Editing a nanobody against a SiaC family protein

The target was a SiaC family regulatory phosphoprotein domain-containing protein from a Bacteroidota bacterium: MNVLKIDSTDDSPSIYLDAENLVFKIHGVSIPENANATFLPVIEWIDNYCNDIDTLKCEFFFQYLSSSTHTVLFHLLQKLEDLYKKGKNYSILWCYEKPDEDMLKTGINFSGILDIPFEFEPKD

The starting binder was a nanobody of 120 residues: QVQLQESGGGLVQPGGSLRLSCAASGSTFGIRVLGWYRQDPGKGRELVALILKPGIIHYAGSVKGRFTISRDNAKNTVYLEMSSLKPEDTAVYYCNAISKLNRYSAEEFWGQGTQVTVSS

The site combined helical surface, including target Gln78 to Lys85 and Leu104 to Ile113, with a loop carrying Asp115 and Pro117 and strands carrying Tyr96, Phe118 and Phe120. Residues are numbered sequentially along each chain, without an antibody scheme. All structures and binding changes were computed from modelled interfaces, not measured. Each trial was compared with the template, the best design up to that point.

Trial 1 made L52V in CDR2, where the leucine rested against target Phe120. The variant's predicted affinity decreased sharply. No reliable binding pose emerged, so the cause is uncertain, but valine's short, branched side chain may have reached the strand poorly.

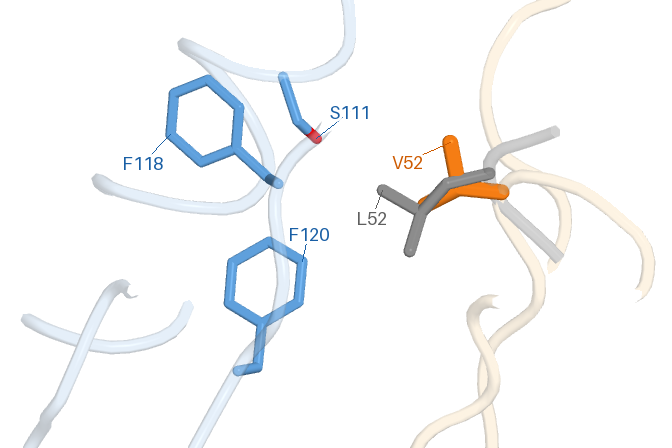
L52V near target Ser111, Phe118 and Phe120, with the old side chain gray, the new one orange and the target's residues blue. Each close-up shows one of several predicted models, with close polar atoms joined by dashes; the discussion ignores those that don't recur across predictions.

Trial 2 made H58F in CDR2. The histidine hydrogen-bonded to target Tyr96 and lay against Phe120. With phenylalanine in its place, predicted affinity fell. The new ring only grazed target Tyr96 and Leu104, probably because it lacks the nitrogens that let histidine combine packing with hydrogen bonding.

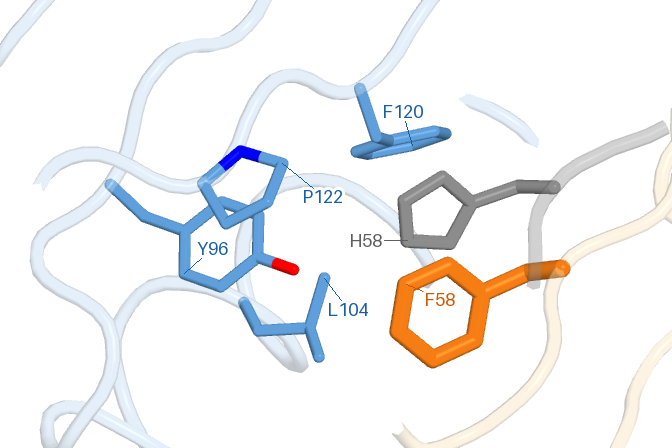
H58F with target Tyr96, Leu104, Phe120 and Pro122.

Trial 3 made I98L in CDR3, where the isoleucine covered target Ile108 and Gly112. Modelled binding after this edit was reduced. Leucine kept Ile108 but left Gly112, and binder Lys100 lost its salt bridge to target Asp115, although binder Tyr104 gained contact with Phe74. The two isomers are similarly hydrophobic, so shape was the likely difference.

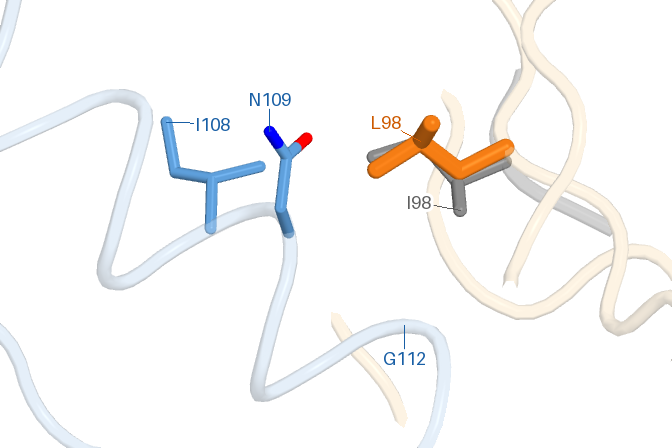
I98L with target Ile108, Asn109 and Gly112.

Trial 4 paired R103K and Y104N in CDR3. The arginine formed salt bridges with target Glu81 and Asp82, sat near the like-charged Lys85 and hydrogen-bonded through its backbone to Gln78, which the tyrosine also touched. The variant's predicted affinity was about the same, and the template was retained. Lysine made only faint contacts, while asparagine lay against target Phe74 and hydrogen-bonded to Gln78. Gains at one position may have offset losses at the other.

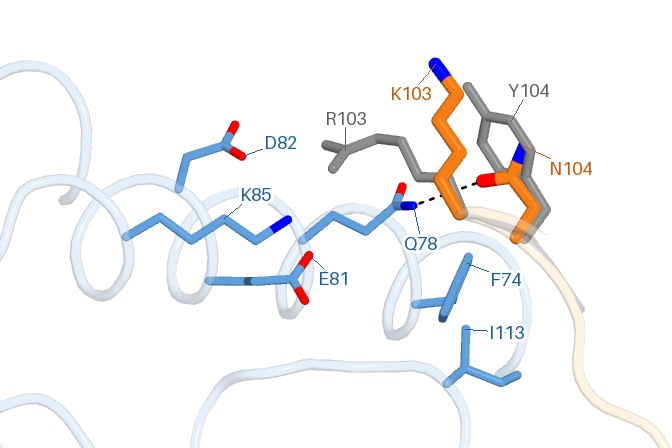
R103K and Y104N with target Phe74, Gln78, Glu81, Asp82, Lys85 and Ile113.

Trial 5 combined R32Y in CDR1 with A106V in CDR3. The arginine leaned on target Gly112 and formed a salt bridge with Asp115, while the alanine brushed Gly112 and Ile113. With both edits in the binder, predicted affinity fell steeply. The model could not place the variant with confidence. A rigid ring may fit poorly beside Gly112, but the valine could also have contributed.

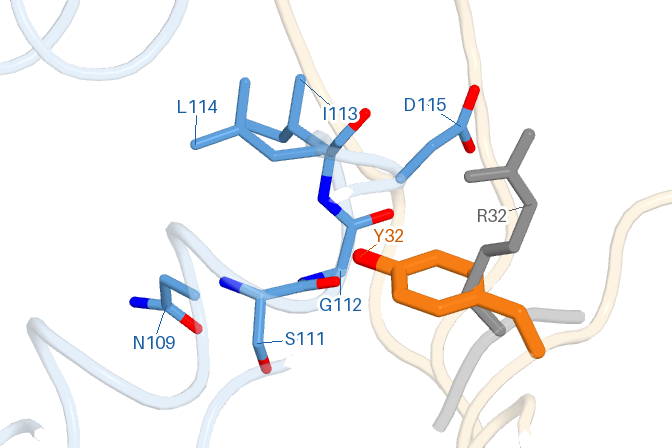
R32Y, laid onto the template's pose, with target Asn109 and Ser111 through Asp115.

Trial 6 replaced the same arginine through R32W and added S105V in CDR3, where the serine skimmed target Ile113. Modelled binding was greatly reduced, again without a dependable pose. This added to the suspicion against aromatics at position 32, though neither ring was tested alone.

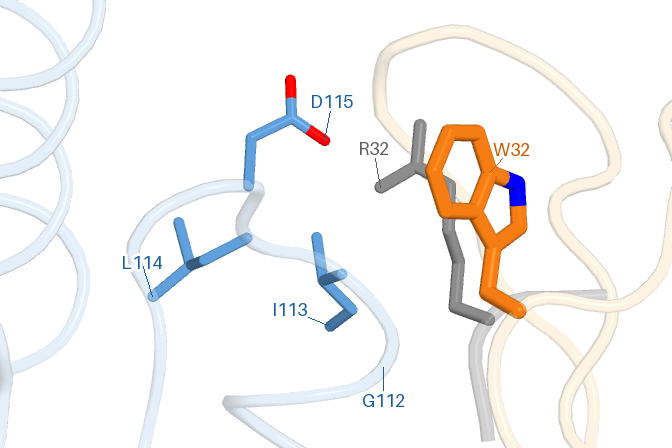
R32W, laid onto the template's pose, with target Gly112, Ile113, Leu114 and Asp115.

Trial 7 made P54N in CDR2, where the proline had no consistent contact with the target. The variant's predicted affinity increased, and it became the template. Asparagine touched target Pro117 only lightly, too little to explain the gain. Removing proline's backbone constraint may have let the loop settle differently.

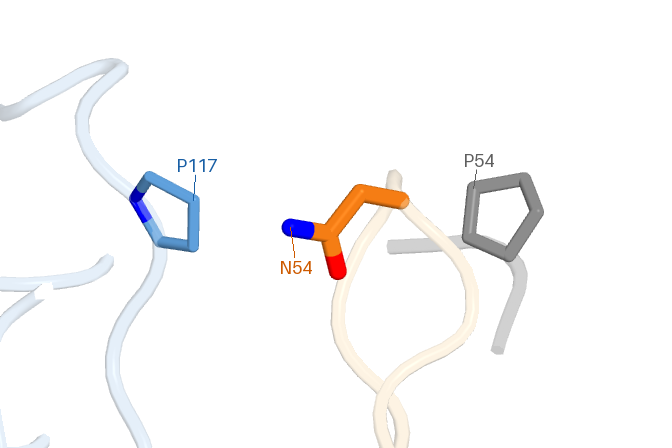
P54N beside target Pro117.

Trial 8 made K100S in CDR3. The lysine lay along target Ile113 and hydrogen-bonded to its backbone. Once serine was substituted, predicted affinity dropped heavily, and no trustworthy pose was found. Serine was probably too short to replace either lysine's hydrocarbon stem or its amino tip.

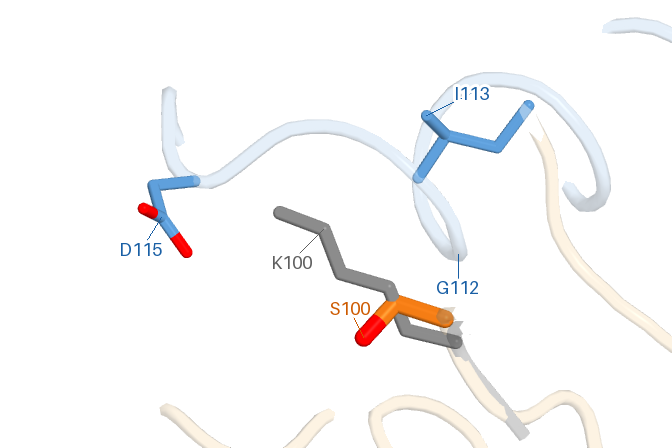
K100S with target Gly112, Ile113 and Asp115.

Trial 9 made S105A, removing the hydroxyl from the serine at the edge of target Ile113. Modelled binding was essentially unchanged, and the edit was not kept. Alanine made the same glancing contact, suggesting that the hydroxyl contributed little.

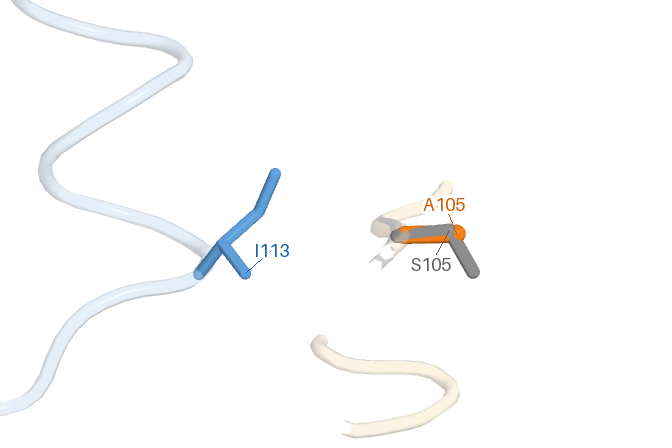
S105A beside target Ile113.

Trial 10 made L52F. In this template, the leucine only brushed target Ser111 and Phe118. The variant's predicted affinity decreased greatly. Phenylalanine did press against Ser111 and Phe120, so the contacts do not explain the loss. Like valine, it may have had the wrong shape for this space.

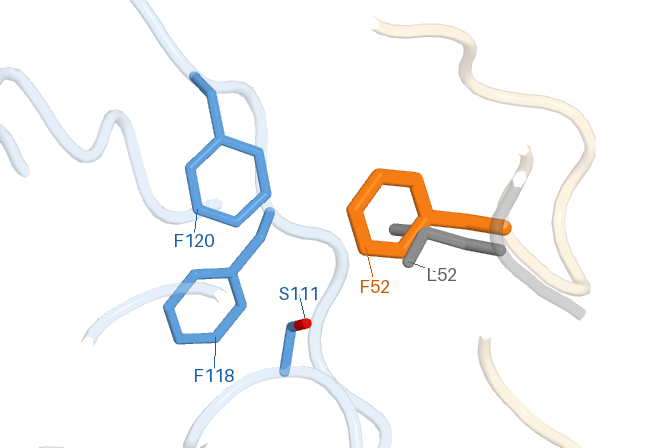
L52F with target Ser111, Phe118 and Phe120.

Trial 11 made A106L, enlarging the alanine that grazed target Gly112 and Ile113. With leucine there, predicted affinity held roughly level, and the template stayed. Leucine nestled against target Asn109, Gly112 and Ile113, and binder Arg32 gained hydrogen bonds to the target backbone. However, binder Tyr37 lost its hydrogen bond to Lys105, and binder Ile98 slipped off Ile108. The changes apparently cancelled out.

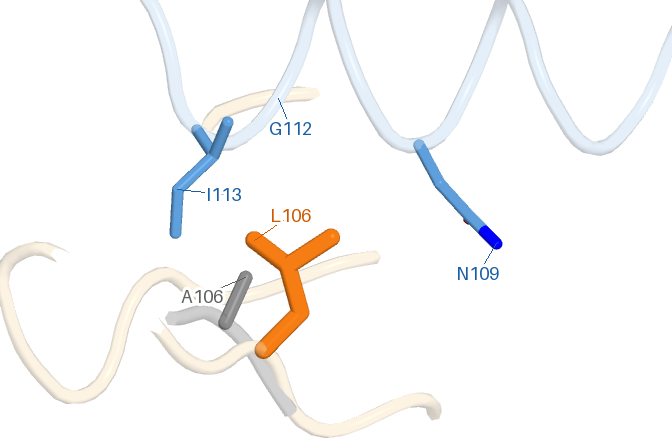
A106L with target Asn109, Gly112 and Ile113.

Trial 12 combined R32N with S105D. The arginine still met target Gly112 and Asp115, and the serine still skimmed Ile113. Modelled binding improved, and both edits entered the template. Asparagine gave up the salt bridge but sat against Gly112 and hydrogen-bonded to its backbone. Aspartate remained peripheral, and binder Leu50 gained contact with target Phe120. Position 32 therefore seemed able to do without a charge, although neither edit could be credited alone.

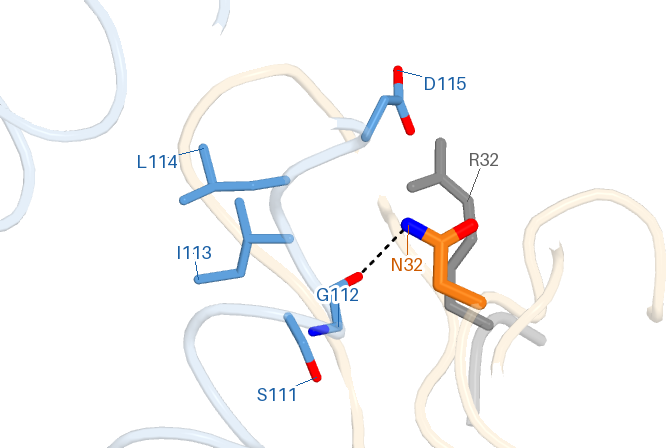
R32N with target Ser111, Gly112, Ile113, Leu114 and Asp115.

Trial 13 made R103Q. Here the arginine formed a salt bridge with target Asp82, and both packed against Gln78 and bonded to it through its own backbone. The variant's predicted affinity decreased. Glutamine kept only the backbone hydrogen bond, and binder Tyr104 came away from Gln78. Losing positive charge near the acidic patch was a plausible cause, though the lysine in trial 4, paired with Y104N, had been tolerated without salt bridges.

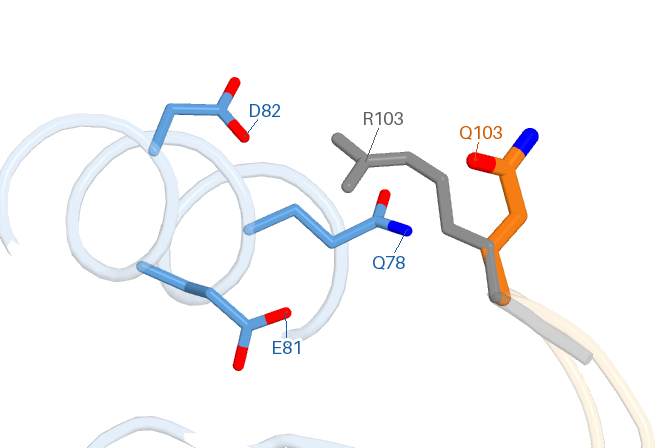
R103Q with target Gln78, Glu81 and Asp82.

Trial 14 paired N32M with H58F. The asparagine touched and hydrogen-bonded to target Gly112, while the histidine bonded to Tyr96 and the backbone of Phe120 and lay against Phe120. When both were replaced, predicted affinity fell sharply, and the pose became unreliable. H58F had already been unfavorable alone, and methionine probably compounded the loss by removing another hydrogen-bonding group.

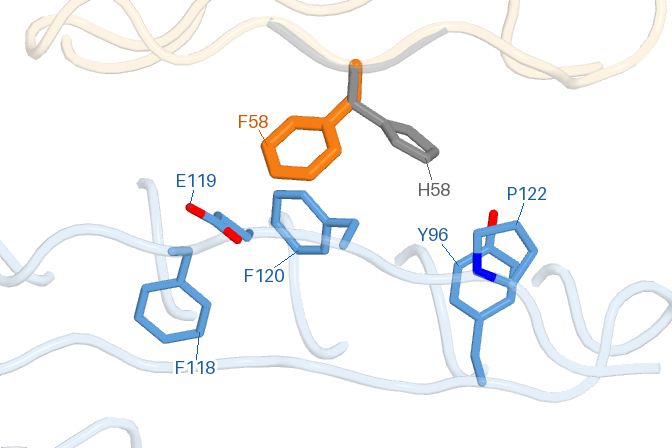
H58F, laid onto the template's pose, with target Tyr96, Phe118, Glu119, Phe120 and Pro122.

Trial 15 paired N32K with L52Q. The asparagine held target Gly112 as before, and the leucine rested on Phe118. Modelled binding improved, and this variant became the template. Lysine stayed against Gly112, hydrogen-bonded to the backbone of target Leu114 and restored the salt bridge to Asp115. Glutamine hydrogen-bonded to the backbone of Phe118. In the framework, binder Glu46 and Leu47 gained contacts with target Glu101, while in CDR2 Ile56 left Glu119. Both new side chains are flexible with polar tips, which likely suited the exposed backbone, but their contributions were not separated.

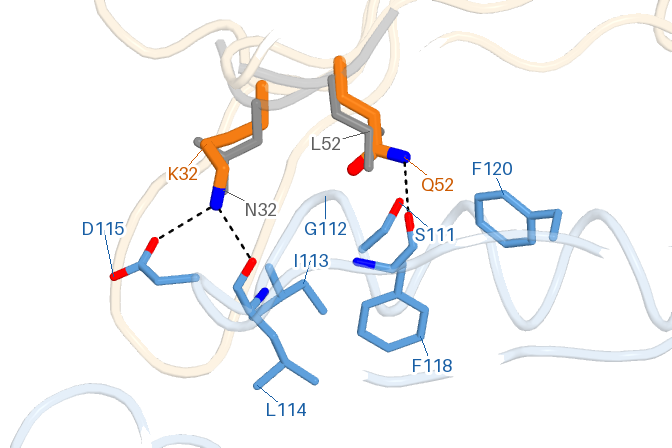
N32K and L52Q with target Ser111 through Asp115, Phe118 and Phe120.

That variant was the best overall, carrying R32K, L52Q, P54N and S105D relative to the start. Its interface was modelled with confidence, and its predicted binding was far better than the starting design's.

The final sequence was: QVQLQESGGGLVQPGGSLRLSCAASGSTFGIKVLGWYRQDPGKGRELVALIQKNGIIHYAGSVKGRFTISRDNAKNTVYLEMSSLKPEDTAVYYCNAISKLNRYDAEEFWGQGTQVTVSS

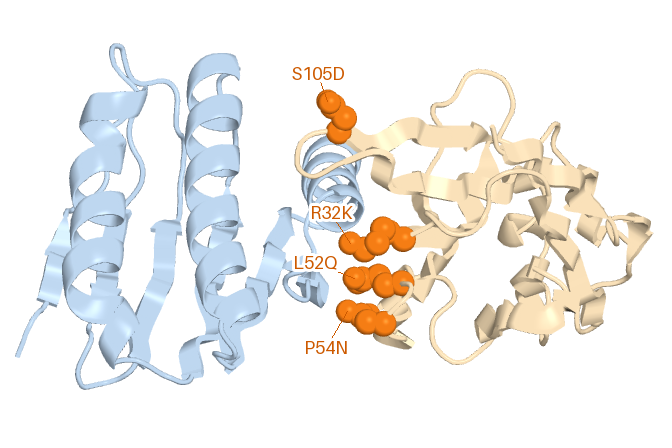
The final complex, with the target pale blue, the binder pale orange and side chains that differ from the start as orange spheres.

The predictions favored a hydrophobic center surrounded by polar contacts. Binder Leu47, Leu50 and Ile98 covered target Ile108, with isoleucine preferred over leucine at 98. Lys100 supplied reach toward target Ile113, and His58 offered both packing and hydrogen bonding at Phe120 and Tyr96. Arg103 faced target Glu81 and Asp82, while Tyr37 and Glu108 held Lys105. Lysine or asparagine at 32 and glutamine at 52, each introduced with another edit, bonded to the target's backbone. Asparagine was preferred over proline at 54, and positions 105 and 106 tolerated some change.

The predictions argued against valine or phenylalanine at 52, phenylalanine at 58, serine at 100 and glutamine at 103. Aromatics and methionine at 32 also looked unfavorable, though only in paired edits. Around this site, they favored well-placed hydrogen bonds over added hydrophobic bulk.